The starting design is a nanobody modelled against a protein from Candidatus Nitrosotenuis chungbukensis that contains an Lrp/AsnC ligand binding domain. Nobody has measured binding here: every structure and outcome is a computed prediction.

Target sequence: MSESGPTMFVLISCTDGETGKTIEHLQKISSVKEIRSTDGLYDIIIKVESKTDEEFKHMFNHKIRSLDSIKYTMTLEAIDSTTY

Starting nanobody: DVQLVESGGGLVQAGGSLRLSCAASGFTFSNYNMYWGRQAPGKGREWVSGISAYTGTTAYASSVKGRFTISRDNAKNTLYLQMNNLKPEDTALYYCVKSDIVNRLVIDPDDPDAYWGQGTQVTVSS

This is the structural model for those sequences.
């Protein structure tokens, strides 16, 4: 994998009974590199590696926010050791 | 605390069968992919089989495909491995494995997020 570009973690809460369907859709998205289950307020967390912030926003708005099976999300940007 | 307790191992003749069980607790079993791994004497850990939390899809290492069957009973928080036509090379300590990852049925044995049980010994005599 090329090294540069943003890494985002998206926490996702799914509509009851829809987590499996949501995972199946997310697996088809090439920038989604990992999908993990969680217990608690959110159901899953995904790791997204995009080439640019614009690619992430486009994917997010068109491929994630469009899913009826998702109630709400929280996006966290990975902190890079270089701060400049 | 996550606990994985394997049972059902033993000594069996080549060509025989065993069924392994894994009792799971400390997490919502139905939300997680589950796996079997093994470690033969003098060798590293290897992935054997995986089963999806949500779809029931299964995968197997090529060395066991067609002979082993993974299954789960979410109501009982139990993972199973049916092992048929056993061979001496199947001799190993067999582990139940939990991982948070839900988009892969193969587990990297060195994944730091994987939780391995204590194991149950399977010995296949020739």
């Amino acid at each position: 994998m090329s090294e540069s570009g943003p890494t985002m973690f998206v926490l996702i809460s799914c509509t009851d009974g829809e987590t499996g369907k949501t995972i199946e859709h997310l697996q088809k998205i090439s920038s989604v590199k990992e999908i993990r289950s969680t217990d608690g307020l959110y159901d899953i967390i995904i790791k997204v590696e995009s080439k640019t912030d614009e690619e992430f926003k486009h994917m997010f708005n068109h491929k994630i926010r469009s899913l009826d099976s998702i109630k709400y999300t929280m996006t966290l940007e990975a902190i890079d050791s270089t701060t400049y | 605390d996550v606990q994985l307790v394997e049972s059902g191992g033993g000594l069996v003749q080549a060509g025989g069968s065993l069924r392994l069980s894994c009792a799971a607790s400390g997490f919502t079993f139905s939300n997680y992919n589950m796996y079997w791994g093994r470690q033969a004497p003098g060798k590293g850990r290897e992935w054997v089989s995986g089963i999806s939390a949500y779809t029931g899809t299964t995968a197997y290492a090529s060395s066991v495909k067609g002979r082993f069957t993974i299954s789960r009973d979410n109501a009982k928080n139990t993972l199973y491995l049916q092992m048929n036509n056993l061979k001496p090379e199947d001799t190993a300590l067999y582990y139940c494995v939990k991982s948070d990852i839900v988009n892969r049925l193969v587990i990297d044995p060195d994944d730091p997020d994987a939780y391995w049980g204590q194991g149950t010994q399977v010995t296949v005599s020739s």

Residues are numbered sequentially along each chain, without an antibody numbering scheme. The binder's CDR3 lies along a target strand, with Asp100 and Val102 pairing backbone to backbone with target Ser37 and Ile35. Binder Asp113 forms a salt bridge with target Arg36. In CDR1, Thr28 and Tyr32 hydrogen-bond to target Asp39, while Tyr54 of CDR2 rests against a target helix. Each mutant is built on, and compared with, the best so far: the working design.

## Mutant 1: position 102

The binder is changed by swapping valine 102 to leucine, and predicted binding improves. Leucine keeps the backbone pairing and the contacts with target Ile23, Ile35 and Arg36, and also reaches Ser37, so it probably fills this partly hydrophobic site better. Elsewhere, binder Asn103 gains a hydrogen bond to the backbone of target Lys33, and Thr28 loses its bond to target Asp39. Leu102 is carried forward.

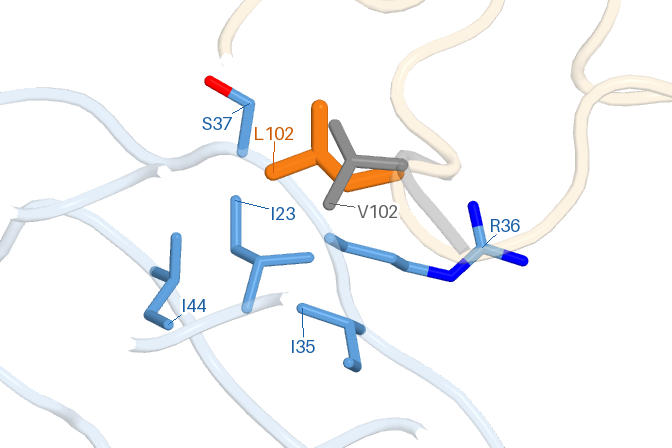
Valine 102 (old side chain, gray) to leucine (new, orange), with target Ile23, Ile35, Arg36, Ser37 and Ile44 in blue. Each close-up shows one of several predicted models, with close polar atoms joined by dashes; the text follows the consensus of the predictions, so the two can differ.

## Mutant 2: positions 100, 103 and 104

Swapping aspartate 100 to threonine, asparagine 103 to glycine and arginine 104 to tyrosine yields a binder predicted to grip far less firmly. It cannot be placed reliably. Threonine cannot reproduce Asp100's salt bridge with target Arg36, nor glycine the side-chain bonds from Asn103 to the target backbone. Removing Arg104's like charge near Arg36 does not rescue the combination.

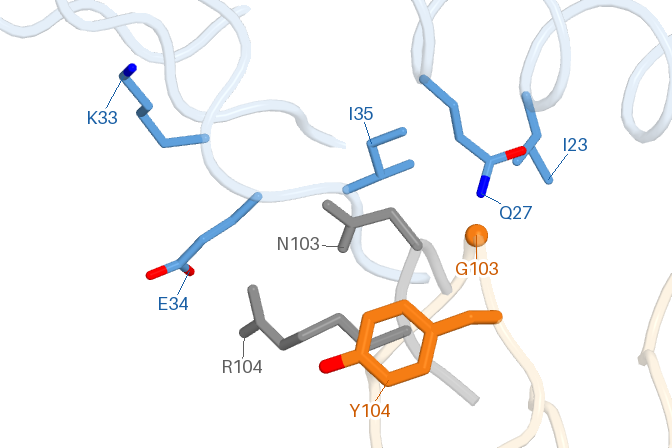
Asparagine 103 to glycine and arginine 104 to tyrosine, near target Gln27, Lys33, Glu34 and Ile35.

## Mutant 3: position 31

If you swap asparagine 31 to lysine, predicted binding goes up. The backbone bond to target Ser37 stays, and lysine adds a hydrogen bond to the backbone of target Thr38 and a salt bridge with Asp39. A long, positive side chain appears to suit this acidic loop. Lys31 joins the working design.

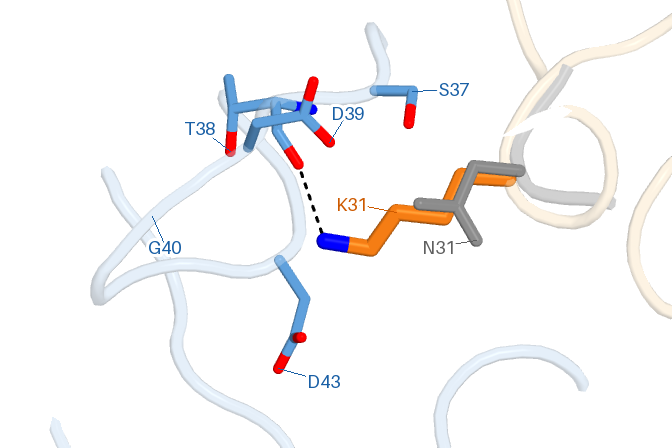
Asparagine 31 to lysine, beside target Ser37, Thr38, Asp39 and Asp43.

## Mutant 4: position 54

As a result of swapping tyrosine 54 to valine, computed affinity decreases sharply. Tyrosine covers target Thr19, Gly20 and Ile23, whereas valine touches Ile23 and Glu24. Glycine leaves an open patch on the helix, which a broad ring can probably cover better than a short, branched side chain.

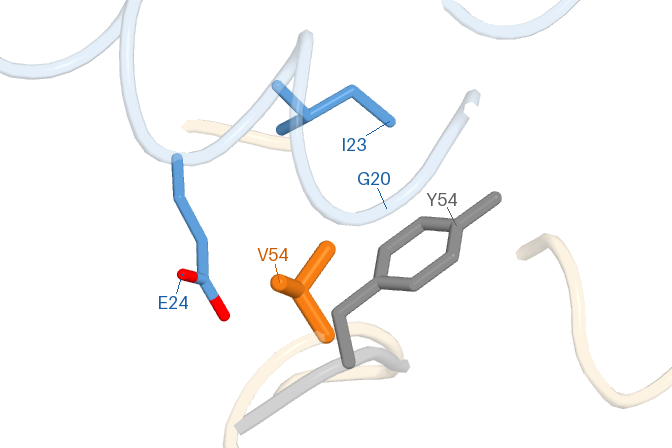
Tyrosine 54 to valine, with the old binder laid onto the new pose, near target Gly20, Ile23 and Glu24.

## Mutant 5: positions 100, 101 and 102

With aspartate 100 to tryptophan, isoleucine 101 to tyrosine and leucine 102 to histidine, the binder is a much weaker predicted hit. No dependable arrangement emerges. All three original residues lie against target Arg36, and replacing them with rings may crowd the strand pairing.

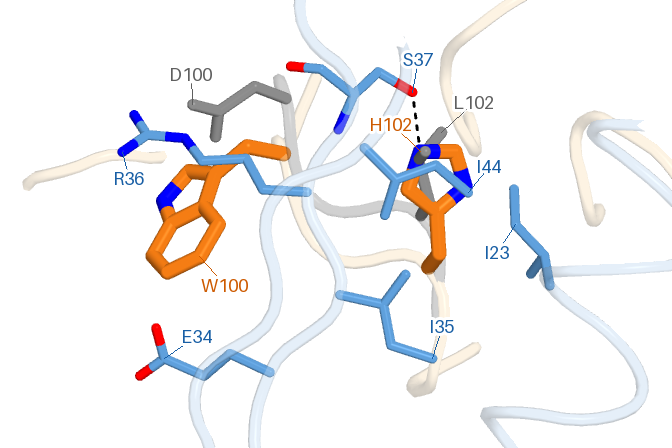
Leucine 102 to histidine and aspartate 100 to tryptophan, near target Ile23, Ile35, Arg36 and Ser37.

## Mutant 6: positions 54, 103 and 113

For tyrosine 54 to threonine, asparagine 103 to serine and aspartate 113 to glutamine, the prediction is a steep decline. The binder's position becomes uncertain. The swaps remove the ring on the helix, shorten a hydrogen-bonding side chain and neutralize a salt-bridge partner of target Arg36. Any of these could contribute.

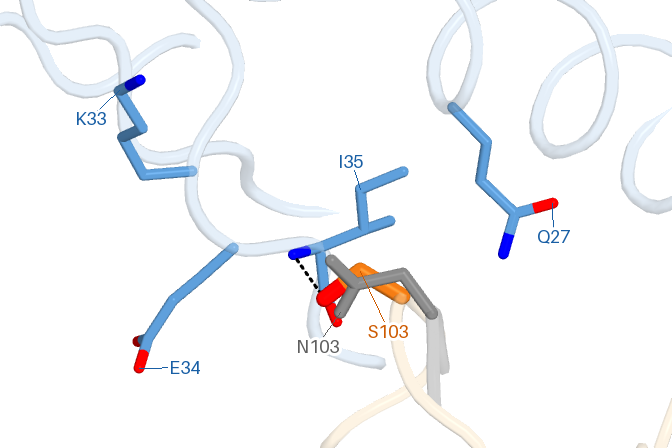
Asparagine 103 to serine, beside target Gln27, Lys33, Glu34 and Ile35.

## Mutant 7: positions 28, 55 and 103

The swaps are threonine 28 to proline, threonine 55 to serine and asparagine 103 to glycine, and predicted binding is severely impaired. The model finds no convincing placement. In the working design, Thr28 only grazes target Asp39 and Thr55 rests against target Glu24. The better-connected Asn103 is a plausible loss, but is not tested alone.

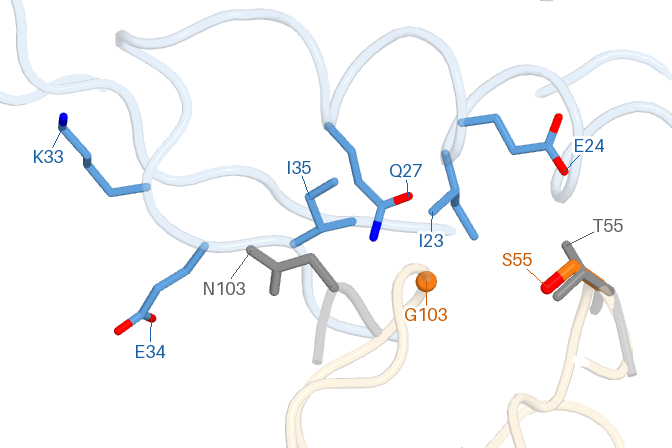
Asparagine 103 to glycine and threonine 55 to serine, laid onto the earlier design's pose, near target Glu24, Gln27, Lys33 and Ile35.

## Mutant 8: position 106

Swapping valine 106 to threonine yields a binder expected to grip about as firmly as the working design. Neither residue makes steady contact with the target, which fits the indifference to an added hydroxyl. The working design keeps valine.

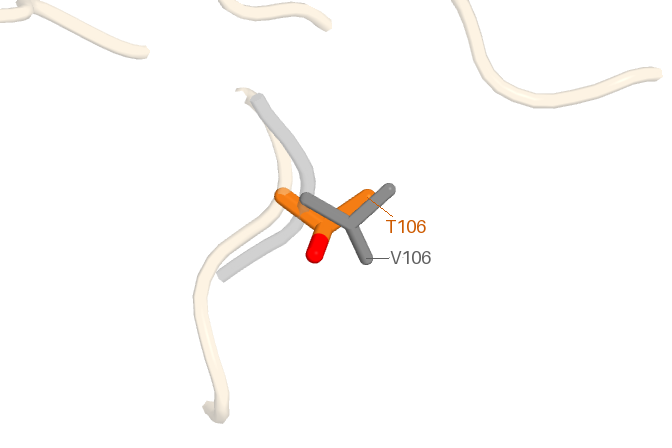
Valine 106 to threonine, with no target residue close enough to draw.

## Mutant 9: position 102

If you swap leucine 102 to phenylalanine, predicted binding goes far down. The binder no longer docks convincingly. Leucine fits between target Ile23 and the strand at Ile35, and a rigid ring, although hydrophobic, may be too large to fit while the backbones stay paired.

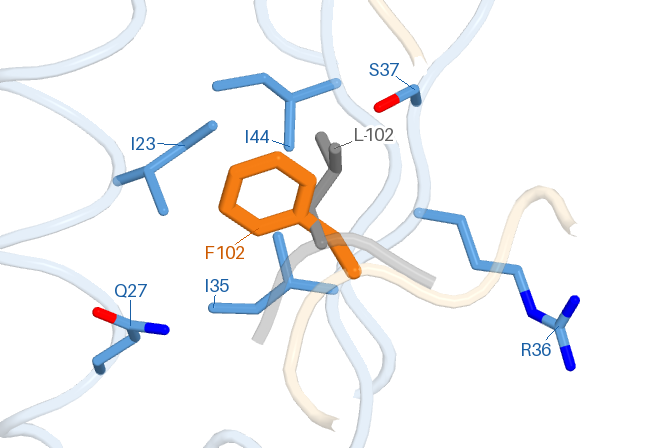
Leucine 102 to phenylalanine, among target Ile23, Ile35, Arg36 and Ile44.

## Mutant 10: position 102

With leucine 102 swapped to tyrosine, computed affinity drops steeply. Again the placement is unreliable. Adding a hydroxyl to the ring does not help, which supports the inference that the site beside target Ile23 and Ile35 prefers a compact aliphatic shape.

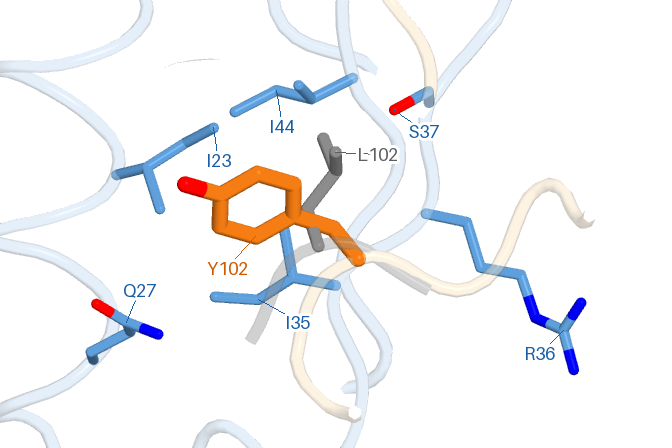
Leucine 102 to tyrosine, among target Ile23, Gln27, Ile35 and Ile44.

## Mutant 11: position 54

The binder with tyrosine 54 to asparagine is a far weaker predicted hit. Its position on the target is unresolved. A small amide probably cannot cover target Thr19, Gly20 and Ile23 as the ring does. Since valine also fares poorly, size and shape seem to matter beyond polarity.

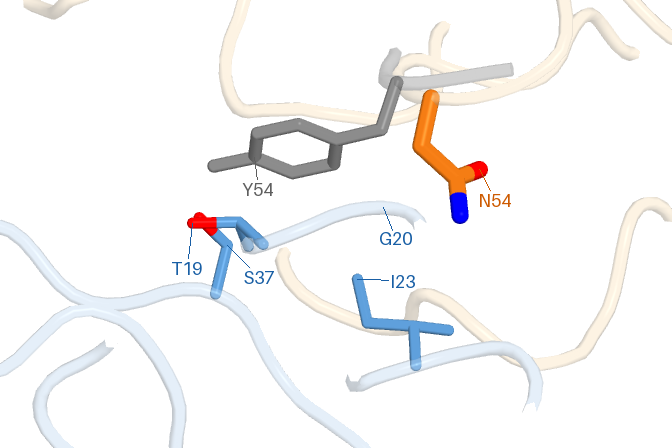
Tyrosine 54 to asparagine, beside target Thr19, Gly20 and Ile23.

## Mutant 12: position 31

For lysine 31 to threonine, predicted affinity declines. Threonine retains the backbone bond to target Ser37 but loses the bond to Thr38 and the salt bridge with Asp39. This mirrors the gain over asparagine, and points to lysine's reach and charge as the useful features.

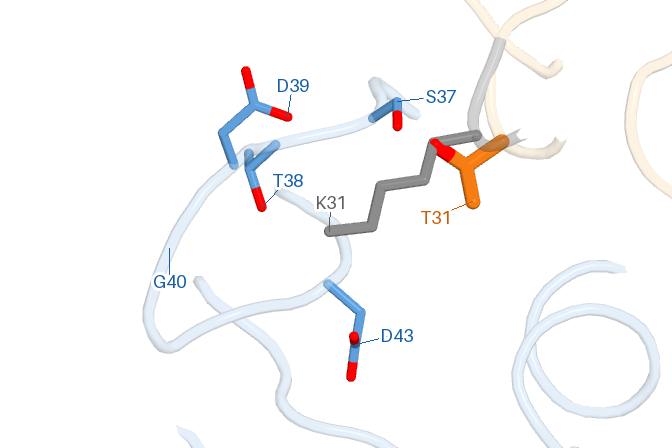
Lysine 31 to threonine, beside target Ser37, Thr38, Asp39 and Asp43.

## Mutant 13: positions 32, 102 and 103

The binder is changed by tyrosine 32 to threonine, leucine 102 to tyrosine and asparagine 103 to isoleucine, and predicted binding suffers greatly. No trustworthy complex results. Tyr102 is already damaging alone, so little can be concluded about replacing Tyr32, which bonds to target Asp39, or Asn103.

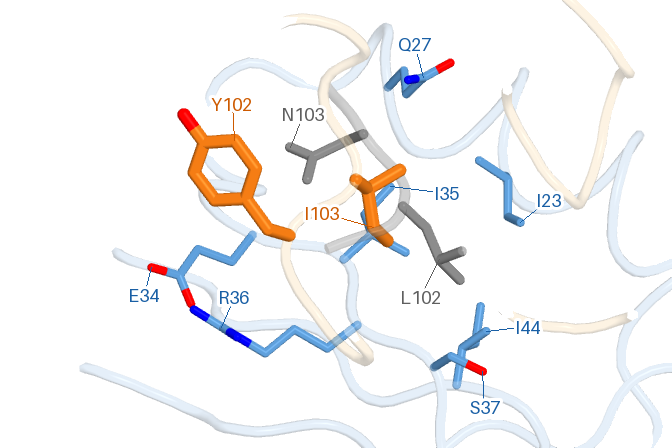
Leucine 102 to tyrosine and asparagine 103 to isoleucine, laid onto the earlier design's pose, near target Ile23, Gln27, Glu34 and Ile35.

## Mutant 14: positions 100, 103 and 106

Swapping aspartate 100 to serine, asparagine 103 to glutamine and valine 106 to threonine yields a binder predicted to grip more firmly. Ser100 trades the salt bridge with target Arg36 for a hydrogen bond, keeps the strand pairing and adds a bond from its backbone to target Ser37. Gln103 preserves asparagine's contacts and adds a bond from its backbone to target Gln27.

Elsewhere, binder Lys31 loses its salt bridge with target Asp39 but bonds to the backbone of target Tyr42. Binder Tyr32 settles against Asp39, and Ile101 leaves Arg36.

Thr106 remains away from the target and makes little difference alone, so the gain probably comes from position 100, position 103 or both. All three swaps are carried forward.

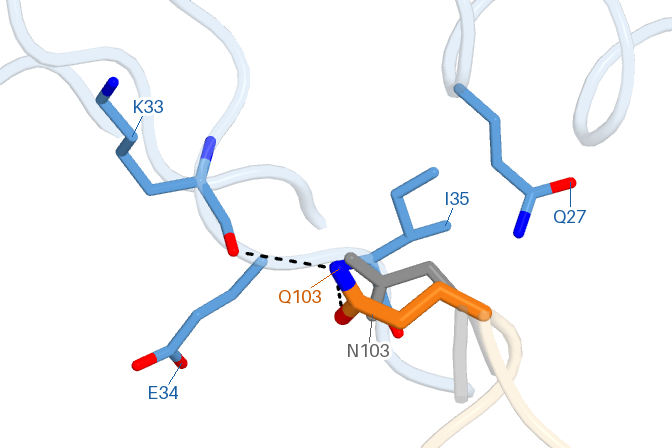
Asparagine 103 to glutamine, beside target Gln27, Lys33, Glu34 and Ile35.

## Mutant 15: positions 32, 54 and 100

If you swap tyrosine 32 to phenylalanine, tyrosine 54 to phenylalanine and serine 100 to arginine, predicted binding falls a long way. The model cannot settle on a complex. Phe32 lacks the hydroxyl for bonding to target Asp39, and Arg100 would bring a like charge toward target Arg36. Whether Phe54 alone would be tolerated remains open.

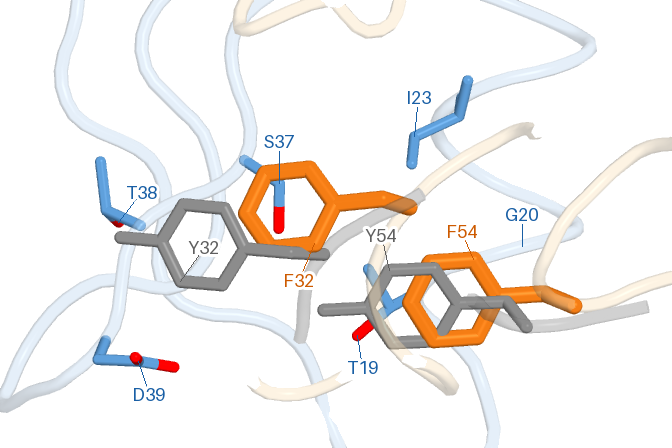
Tyrosines 54 and 32 to phenylalanine, near target Thr19, Gly20, Ile23, Ser37 and Asp39.

## Mutant 16: position 111

As a result of swapping aspartate 111 to isoleucine, expected affinity decreases greatly. The docking becomes unreliable, although Asp111 only brushes target Arg36, so direct contacts do not explain the result. The aspartate may shape CDR3 or help offset nearby positive charge.

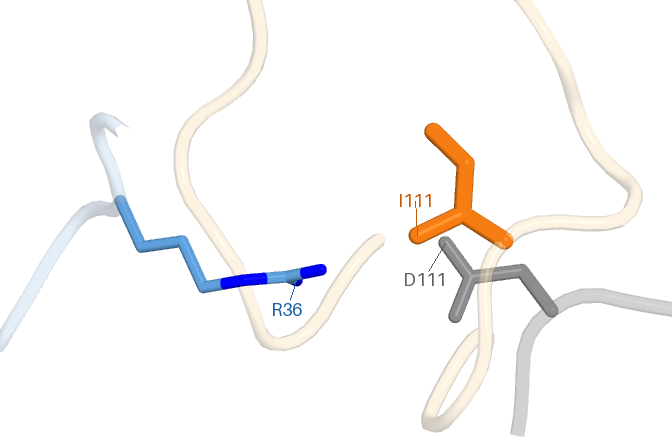
Aspartate 111 to isoleucine, laid onto the earlier design's pose, near target Arg36.

## Mutant 17: position 100

With serine 100 to tryptophan, the binder is a far weaker predicted hit. Tryptophan still touches target Arg36 and pairs with the backbone of Ser37, but loses the hydrogen bond to Arg36 and the extra bond to Ser37. Binder Thr28 also loses a bond to target Asp39, present again in the working design. Bulk appears a poor substitute for a small polar partner.

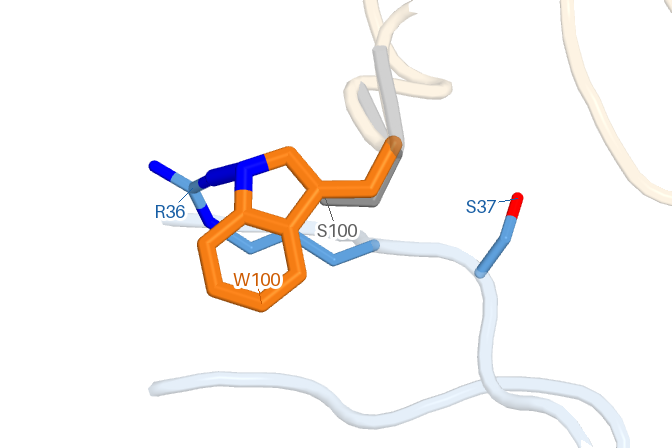
Serine 100 to tryptophan, beside target Arg36 and Ser37.

## Mutant 18: positions 54, 100 and 102

For tyrosine 54 to glutamate, serine 100 to proline and leucine 102 to lysine, the prediction is a large decline. The binder has no credible placement. Glutamate removes the ring from the helix, proline lacks the backbone NH used in strand pairing, and lysine brings charge toward target Ile23, Ile35 and Ile44. Their effects cannot be separated.

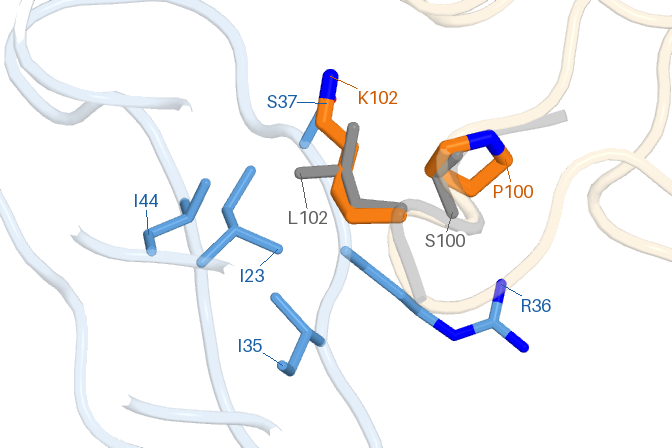
Leucine 102 to lysine and serine 100 to proline, near target Ile23, Ile35, Arg36, Ser37 and Ile44.

## What the target wants

The best design is mutant 14, carrying Lys31, Ser100, Leu102, Gln103 and Thr106. It is predicted to bind far better than the start, with moderate confidence in the modelled interface.

Final nanobody: DVQLVESGGGLVQAGGSLRLSCAASGFTFSKYNMYWGRQAPGKGREWVSGISAYTGTTAYASSVKGRFTISRDNAKNTLYLQMNNLKPEDTALYYCVKSSILQRLTIDPDDPDAYWGQGTQVTVSS

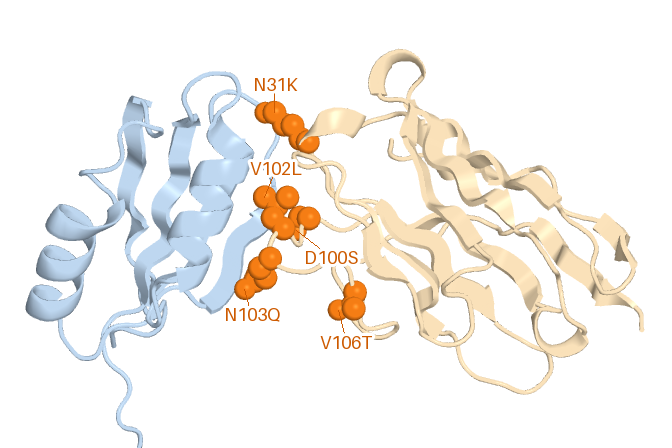
The final complex, with the target in pale blue, the binder in pale orange and side chains that differ from the start as orange spheres.

The predictions favor a CDR3 paired with the target strand at Ile35 and Ser37. Binder position 102 does best with leucine, against target Ile23, Ile35 and Ile44. Position 100 suits a small polar residue that bonds to target Arg36, and position 103 an amide that reaches the backbone of target Lys33 and Ile35, though serine and glutamine are supported only in combination.

Around this core, the predictions favor binder Tyr54 over the helix and Lys31 at the acidic loop, where it finally forms a salt bridge with target Asp43. Binder Thr28 and Tyr32 bond to target Asp39, and Asp113 pairs with target Arg36, although none is tested alone. The swaps to avoid, as modelled, are aromatic rings at 102, tryptophan at 100, small residues at 54, short neutral ones at 31, and isoleucine in place of Asp111.